The target is a DUF1857 domain-containing protein from an Acidobacteriota bacterium, and the sequence used here may be just one domain of it.

Target sequence: MFSIDKTVPVNANLRPGDPVLARDHIWEGLLMKAYDARPFVHLMTKCNVTREFENGIERDIVFRGMELTERLIFHPKTKVEFLRTKGIEMGTITNEIVEDSTGDLHLRFAFSLERADMKPGSAEEKEFGAGYAQGYLVSVQRTIDTIRKLVRAGKLRVRE

Starting binder, a 64-residue miniprotein: SREEIREVFKLFFIVILYLHKYLENGDKGSLDKIKEEIKKLNKYQLRFLIELLIEYFKQVEESQ

Modelled complex:
């Protein structure tokens, strides 16, 4: 099992004219990503919602050559939980909107995953997991940047 | 083959770990690690890995 739990600030290092993202901006972006993650995630080549539930969805993805099935659970304006239920990589992922001690927004990402092609606890799993976390950090920052671009372009609808 | 491509994606995550370490600290030991890992690839796998790395680091730069 390889795991991480990190936060990324949402509104750090803004340039003049950049919109400040509110909780609802991030939430709507996470929903857009849930229904189609391809604009947000490098090397996701398939993202098909196969079933909808009152509190989430199920989807089939192809992510960096892996065919995976995920059950997503929505906690409105708070977090999306991902259960990877089918494929070579299984376990849990959480994307959560949090505030730091000053009230500034962060996007928390946490995962606990296993791969069928690696021995649990091995040095190979450790190295793979560290690289995976690095790539995931880049994807989280891209998600935030994409949301900001959509808000700037007026292409993200937010209910106030 | 699908198996050959899957091995490249697996190696991709290991390689970006050491590339980020090298970029942050100038640690040449990280380059040696990458060198050892890429020796396992045939020329088609290596070409694909290079393409993946280029695309990845373009996104890293766009996010900064």
């Amino acid at each position: 099992m390889f795991s991480i739990d990190k936060t990324v600030p949402v509104n750090a290092n803004l340039r003049p004219g950049d919109p400040v993202l509110a909780r609802d901006h991030i939430w709507e972006g996470l929903l857009m990503k849930a229904y189609d993650a391809r604009p947000f995630v490098h090397l996701m080549t398939k993202c098909n919602v196969t079933r909808e539930f009152e509190n989430g969805i199920e989807r089939d993805i192809v992510f960096r050559g892996m065919e995976l099935t995920e059950r997503l659970i929505f906690h409105p304006k708070t977090k999306v939980e991902f259960l990877r239920t089918k494929g070579i990589e299984m376990g849990t992922i959480t994307n959560e909107i949090v505030e730091d001690s000053t009230g500034d927004l962060h996007l928390r990402f946490a995962f606990s995953l296993e791969r069928a092609d690696m021995k649990p606890g091995s040095a190979e799993e450790k190295e793979f997991g560290a690289g995976y976390a690095q790539g995931y950090l880049v994807s989280v920052q891209r998600t935030i940047d994409t949301i900001r671009k959509l808000v700037r372009a007026g292409k993200l609808r937010v209910r106030e | 083959s699908r198996e050959e491509i899957r091995e490249v994606f697996k190696l991709f995550f290991i390689v970006i770990l050491y590339l980020h370490k090298y970029l942050e600290n100038g640690d040449k030991g990280s380059l040696d690690k990458i060198k050892e890992e890429i020796k396992k690839l045939n020329k088609y796998q290596l070409r694909f890995l290079i393409e993946l790395l280029i695309e990845y680091f373009k996104q890293v730069e766009e996010s900064q």

The site runs along a helical stretch of the target, from Glu124 to Arg142, and takes in nearby loops and strands carrying Leu43, Arg64, Glu67 and Asp117. The binder meets it mainly with helices 1 and 3. All structures and effects described here are a model's predictions, plausible but untested by experiment. Each step is compared with the reference, the best design up to that point.

Q: What happens when the starting binder receives p.Phe12Val in helix 1 and p.Tyr56Phe in helix 3?

A: The pair is predicted to destabilize the complex severely, leaving no reliable binding pose. Binder Phe12 has no stable target contact, while Tyr56 rests against target Gly135 and Val138. Losing the tyrosine hydroxyl could matter, as could shrinking a residue that may support the binder's fold. This step cannot separate the two.

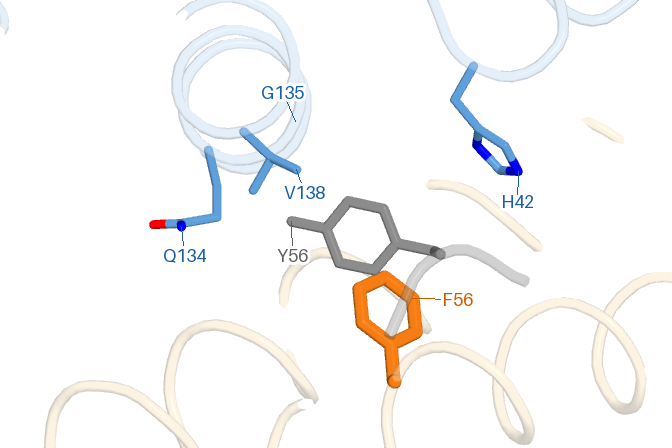
Close-up of p.Tyr56Phe near target Gly135 and Val138, with the old side chain gray, the new one orange and target residues blue. Dashes in these pictures mark polar contacts in a single prediction; some don't hold up in repeat predictions, and the text doesn't count them.

Q: How do p.Phe9Tyr and p.Phe13Trp, both in helix 1, fare?

A: Computed binding goes down sharply, and the model cannot place the binder with confidence. Binder Phe9 normally lies against target Leu43, Arg64 and Gly65, and Phe13 against target Arg64, Phe128, Gly131 and Tyr132. Both rings grow, so crowding is a possible cause.

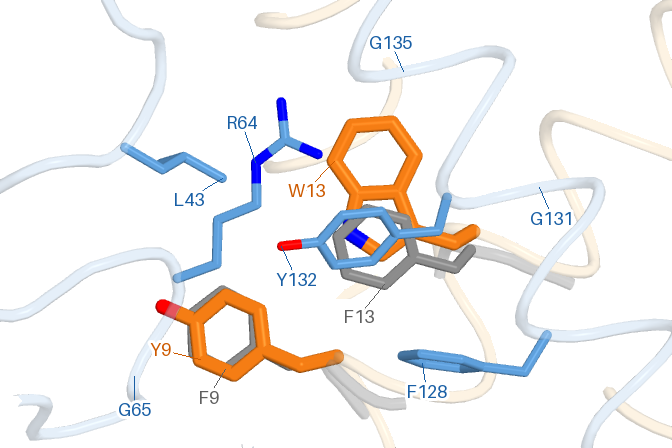
Substitutions p.Phe9Tyr and p.Phe13Trp beside target Leu43, Arg64, Phe128 and Tyr132.

Q: What follows from p.Arg6Ile in helix 1 with p.Ser63Glu at the end of helix 3?

A: Together they are predicted to be very damaging. Binder Arg6 only grazes target Ile88, and Ser63 touches target Gln141. The variant has no dependable pose. It loses a positive charge and gains a negative one, which may suit this partly acidic site poorly, but either substitution could be responsible.

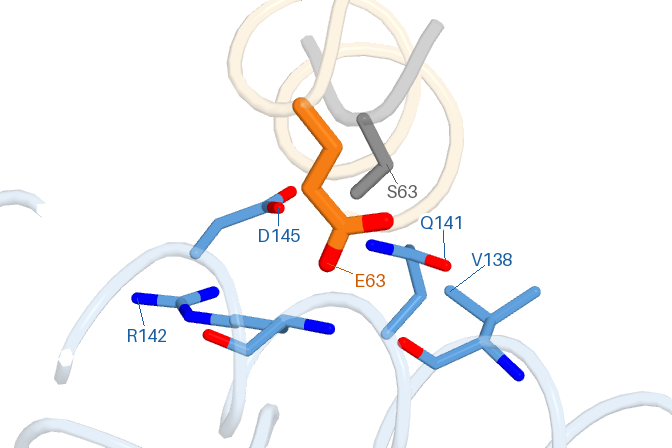
Substitution p.Ser63Glu with target Val138, Gln141, Arg142 and Asp145.

Q: And p.Arg6Trp with p.Glu55Gln, in helices 1 and 3?

A: Again, computed binding falls steeply. A bulky ring replaces binder Arg6 near target Ile88, while binder Glu55, which leans on target His42, loses its charge. No convincing pose emerges. This step and the last both remove Arg6, which casts suspicion on that loss without isolating it.

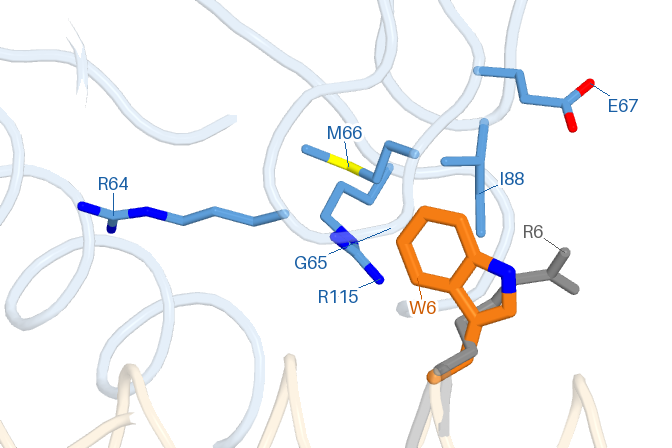
Substitution p.Arg6Trp among target Gly65, Met66, Glu67 and Ile88.

Q: What do the neighboring helix 1 substitutions p.Phe9His and p.Lys10Met do?

A: They are predicted to destabilize the complex greatly, and its arrangement becomes uncertain. Binder Lys10 forms salt bridges with target Asp117 and Glu124 and lies along target Met118 and Phe128. Methionine offers a greasy chain but no charge. Histidine, meanwhile, brings a more polar ring toward target Leu43. Either could be costly.

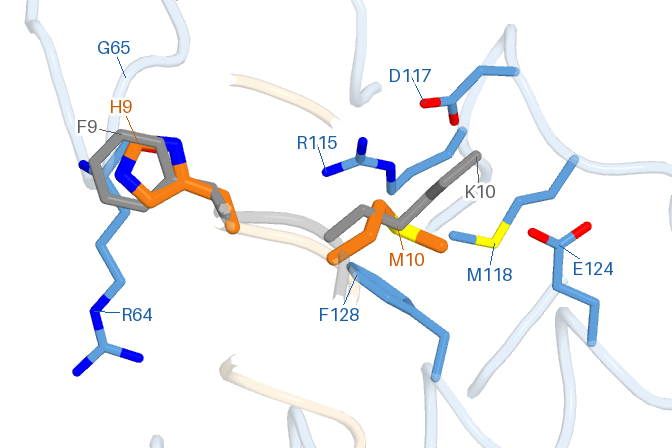
Substitutions p.Phe9His and p.Lys10Met near target Arg64, Asp117, Glu124 and Phe128.

Q: What is the effect of p.Ser63Gln alone?

A: It is predicted to stabilize the complex. Where the binder's serine touches only target Gln141, glutamine keeps that contact, packs against target Val138 and hydrogen-bonds to its backbone. The longer side chain seems to reach surface that serine cannot. This variant becomes the reference.

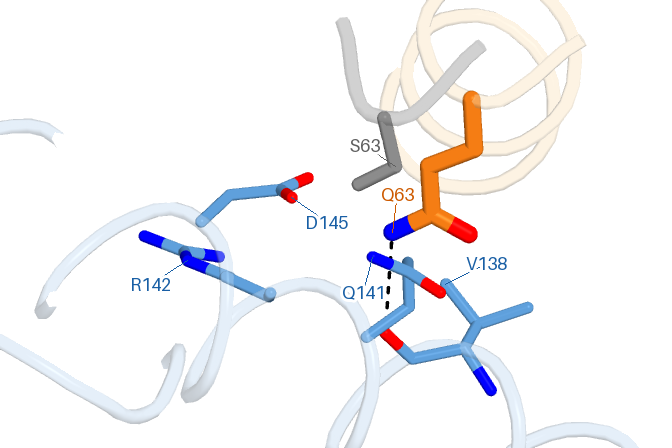
Substitution p.Ser63Gln beside target Val138 and Gln141.

Q: On this reference, how does p.Phe9Tyr fare by itself?

A: It is predicted to be highly damaging, with no trustworthy pose. Binder Phe9 sits against target Leu43 and Arg64, and the only addition is a hydroxyl. That group may lack room, or may be buried without a hydrogen-bond partner.

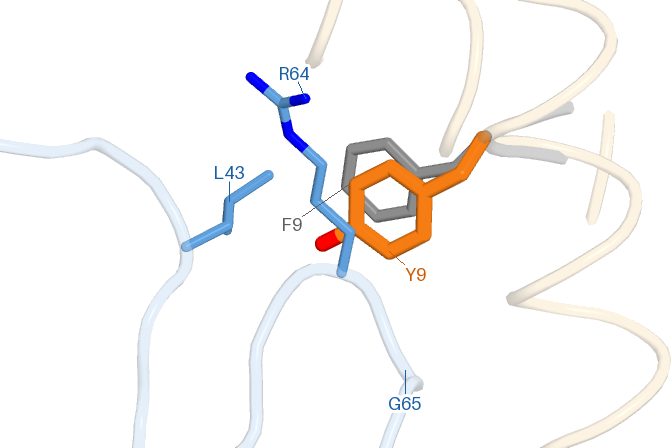
Substitution p.Phe9Tyr near target Leu43, Arg64 and Gly65.

Q: What about p.Phe13Tyr, one helical turn along?

A: Computed binding drops a long way here too. Binder Phe13 nestles among target Arg64, Phe128, Gly131 and Tyr132. With tyrosine the model finds no firm placement, suggesting that the hydroxyl is hard to accommodate with the surrounding binder residues as they stand.

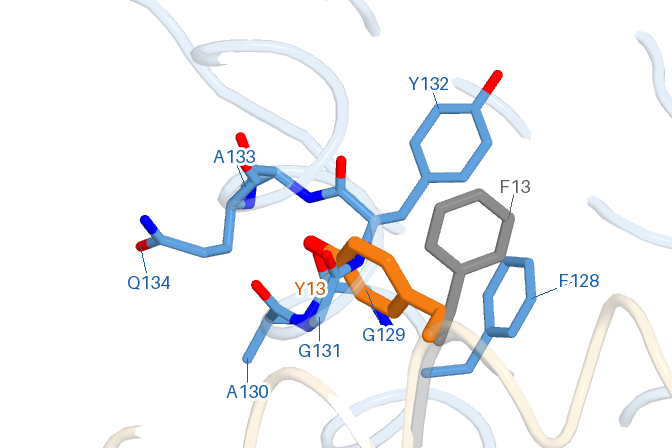
Substitution p.Phe13Tyr with target Phe128, Gly131 and Tyr132.

Q: What if p.Phe13Tyr comes with p.Leu17Ala, also in helix 1?

A: Computed binding goes up. Binder Tyr13 hydrogen-bonds to target Arg64 and still packs against target Phe128, Gly131 and Tyr132. At binder position 17, leucine touches target Glu127 and Ala130, whereas alanine touches only Ala130. Target Glu127 also changes partners: it gains a salt bridge with binder Lys21, loses a hydrogen bond with binder Tyr18, and is no longer close to the like charge of binder Glu37.

Since Tyr13 alone fares so poorly, Ala17 makes the difference in this setting, perhaps by letting helix 1 settle into a position that suits the tyrosine. Alanine is not tested alone, and both substitutions enter the reference.

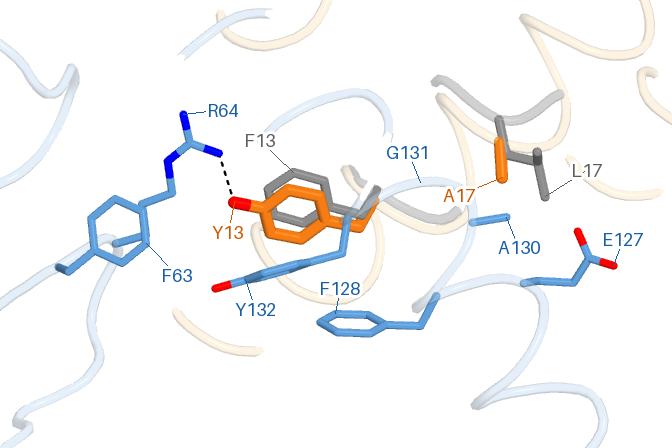
Substitutions p.Phe13Tyr and p.Leu17Ala with target Arg64, Glu127, Phe128, Ala130 and Tyr132.

Q: Does p.Arg2Lys, at the start of helix 1, make a difference?

A: It is predicted to be tolerated, with no clear gain. Either binder side chain lies against target Glu67 and forms a salt bridge with it, so the shared positive charge appears sufficient. The reference keeps Arg2.

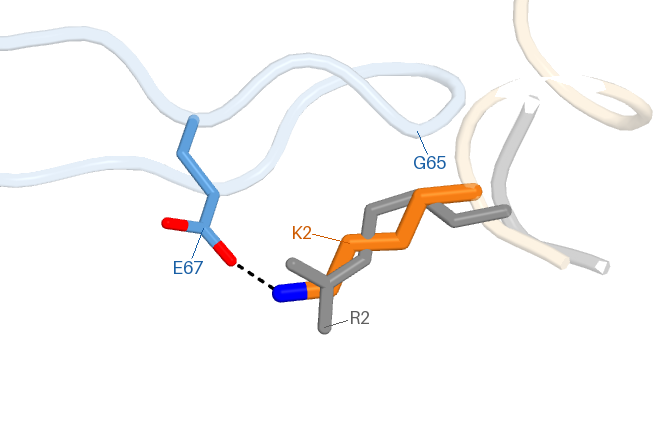
Substitution p.Arg2Lys beside target Gly65 and Glu67.

Q: What comes of p.Phe9Leu and p.Ile14Leu in helix 1?

A: A large drop in computed binding. Binder Leu9 keeps the contact with target Arg64 but loses target Leu43. Binder Leu14 touches target Glu127 and Phe128 just as isoleucine does, and binder Tyr56 picks up target Gln134. The lost hydrophobic contact at position 9 is the more visible explanation, although the change of shape at 14 may contribute.

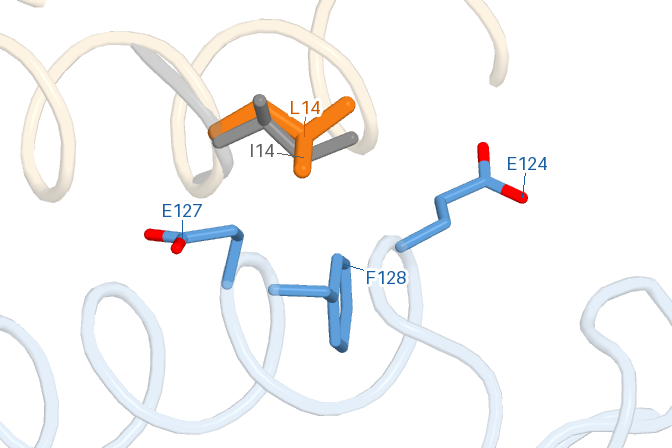
Substitution p.Ile14Leu near target Glu124, Glu127 and Phe128.

Q: How does helix 3 respond to p.Tyr56Leu?

A: The substitution is predicted to destabilize the complex strongly. Binder Tyr56 covers target Val138, and with leucine the pose becomes unreliable. Hydrophobic character alone is evidently not enough. The ring, the hydroxyl or both may be needed, since the earlier variant with Phe56 also fares badly, albeit with a second substitution.

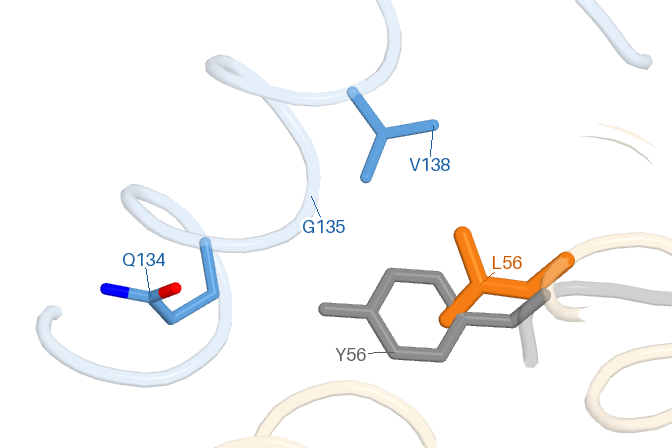
Substitution p.Tyr56Leu with target Gln134, Gly135 and Val138.

Q: What does p.Lys21Arg do near the far end of helix 1?

A: Computed binding is essentially unchanged. The binder's arginine forms a salt bridge with target Glu127, as its lysine does. As at position 2, either basic residue seems to serve, and Lys21 stays.

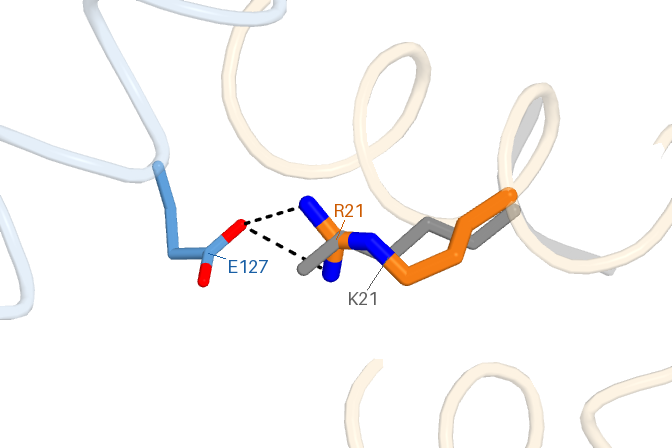
Substitution p.Lys21Arg beside target Glu127.

Q: What is the result of p.Glu7Lys with p.Phe12Tyr in helix 1?

A: The pair is predicted to be advantageous and is carried forward. Binder position 7 has no stable target contact before or after, and either ring at 12 merely brushes target Arg64. The gains appear elsewhere: binder Ala17 meets target Glu127, binder Tyr56 meets target Gln134, and binder Gln59 hydrogen-bonds to target Arg142. A small shift in pose or a better overall charge match is possible, but direct contacts do not explain the result, and neither substitution can take sole credit.

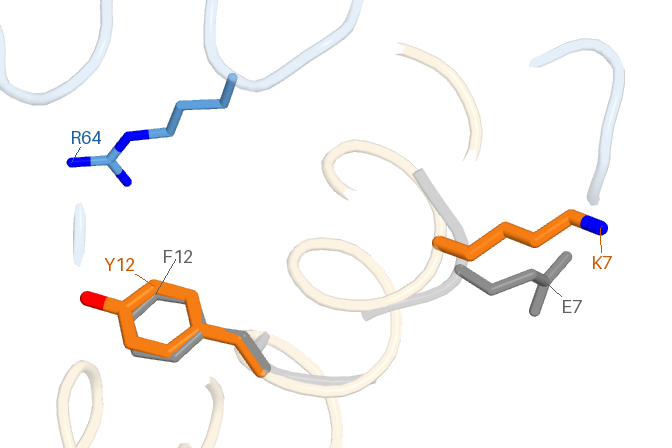
Substitutions p.Glu7Lys and p.Phe12Tyr, shown with target Arg64.

Q: How do p.Leu11Ile and p.Ile16Val, in the same helix, compare?

A: They are predicted to be tolerated. Binder position 11 stays off the interface, and Val16 touches target Gly131 as isoleucine does. The Ala17 contact with target Glu127 and the Gln59 hydrogen bond to target Arg142 both disappear at no evident cost, so neither seems decisive. The reference is unchanged.

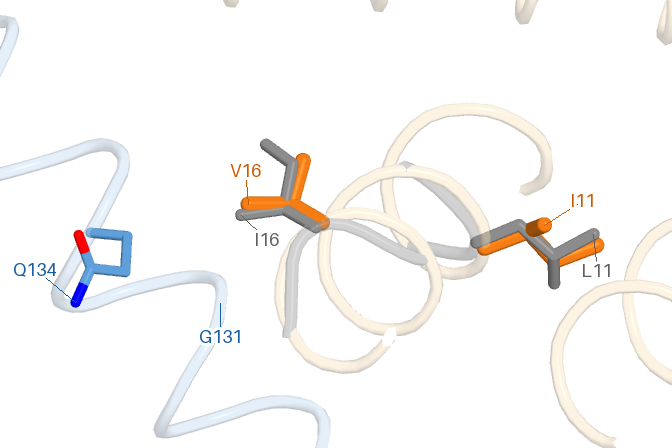
Substitutions p.Leu11Ile and p.Ile16Val, shown with target Gly131 and Gln134.

Q: What happens to the design with p.Phe9Pro and p.Lys21Ile?

A: Computed binding collapses, and no credible pose remains. Proline removes the binder ring that meets target Leu43 and Arg64, and it tends to disrupt helices. Isoleucine cannot keep the salt bridge to target Glu127. Their separate shares of the loss are unknown.

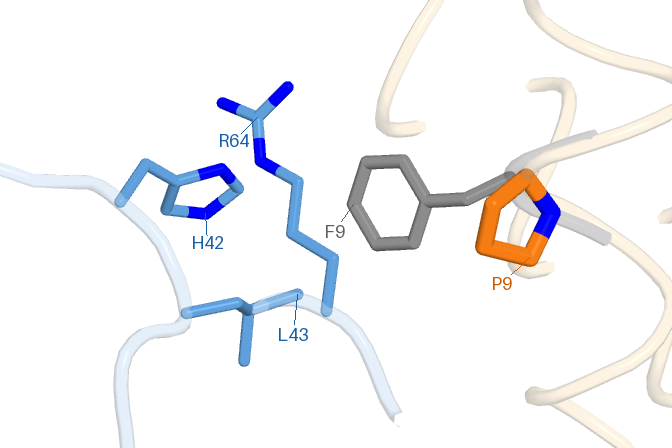
Substitution p.Phe9Pro near target His42, Leu43 and Arg64.

Q: Back in helix 3, what does p.Gln63Phe bring?

A: The predicted effect is neutral. The binder's ring gives up glutamine's packing and hydrogen bond with target Val138, and instead lies against target Gln141, Arg142 and Asp145. Binder Gln59 loses its hydrogen bond to target Arg142, and binder Glu62 comes near the like charge of target Asp145. The new packing may offset these costs. Gln63 is retained.

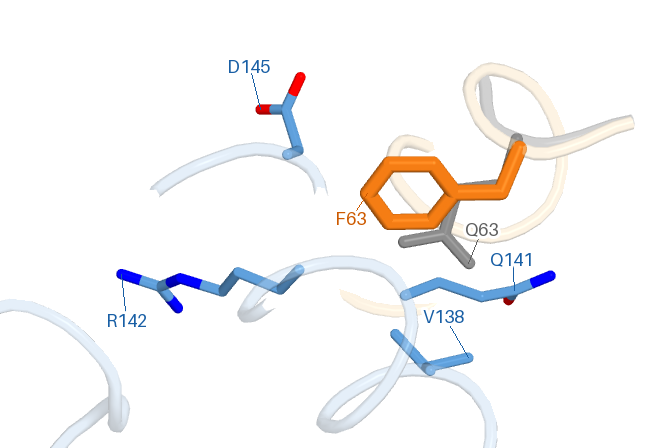
Substitution p.Gln63Phe with target Val138, Gln141, Arg142 and Asp145.

Q: What does p.Ala17Lys do in helix 1?

A: It is predicted to be severely damaging, leaving the binder without a well-defined pose. Binder Ala17 lies against target Glu127 and Ala130. Lysine might seem a natural partner for the glutamate, but its length probably does not fit. That agrees with Tyr13 faring well beside alanine and poorly beside leucine.

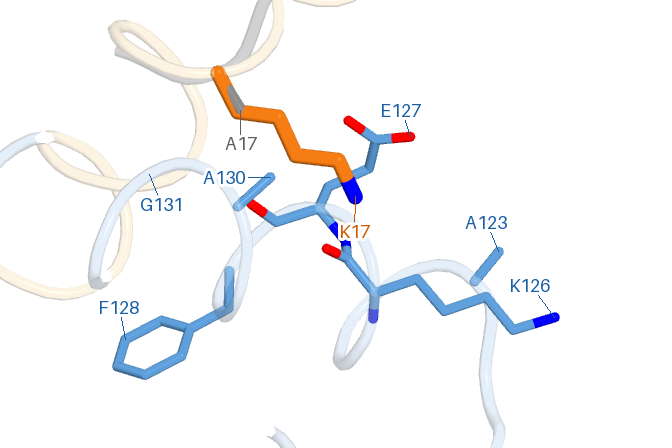
Substitution p.Ala17Lys near target Glu127, Ala130 and Gly131.

The best design overall carries p.Glu7Lys, p.Phe12Tyr, p.Phe13Tyr, p.Leu17Ala and p.Ser63Gln. Its computed binding is far above that of the starting binder, and its interface is predicted with confidence.

Final sequence: SREEIRKVFKLYYIVIAYLHKYLENGDKGSLDKIKEEIKKLNKYQLRFLIELLIEYFKQVEEQQ

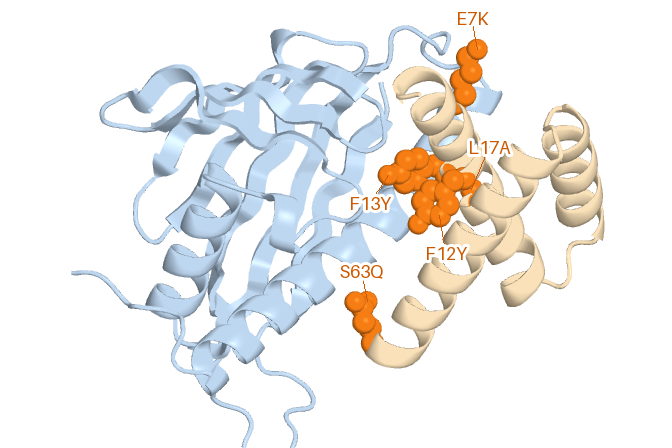
The whole final complex, with the target pale blue, the binder pale orange and the side chains that differ from the start as orange spheres.

What, then, does this target want? The predictions favor an aromatic core on the binder: Phe9 against target Leu43 and Arg64, Tyr13 against target Phe128, Gly131 and Tyr132 with a hydrogen bond to Arg64, and Tyr56 over target Gln134 and Val138. Tyr13 is favored only alongside the small Ala17.

Around that core, the predictions favor positive charges facing the target's acids. Lysine or arginine serves at binder position 2 for target Glu67 and at 21 for target Glu127, while binder Lys10 pairs with target Glu124. At binder position 63, glutamine improves on serine and phenylalanine does about as well. Lys7 and Tyr12 help as a pair, for unclear reasons.

The predictions argue against tyrosine at binder position 9, leucine at 56, and a long side chain at 17 next to Tyr13. Every variant that replaces binder Phe9, Arg6 or Lys10 fares badly, although the evidence for the last two comes only from paired substitutions.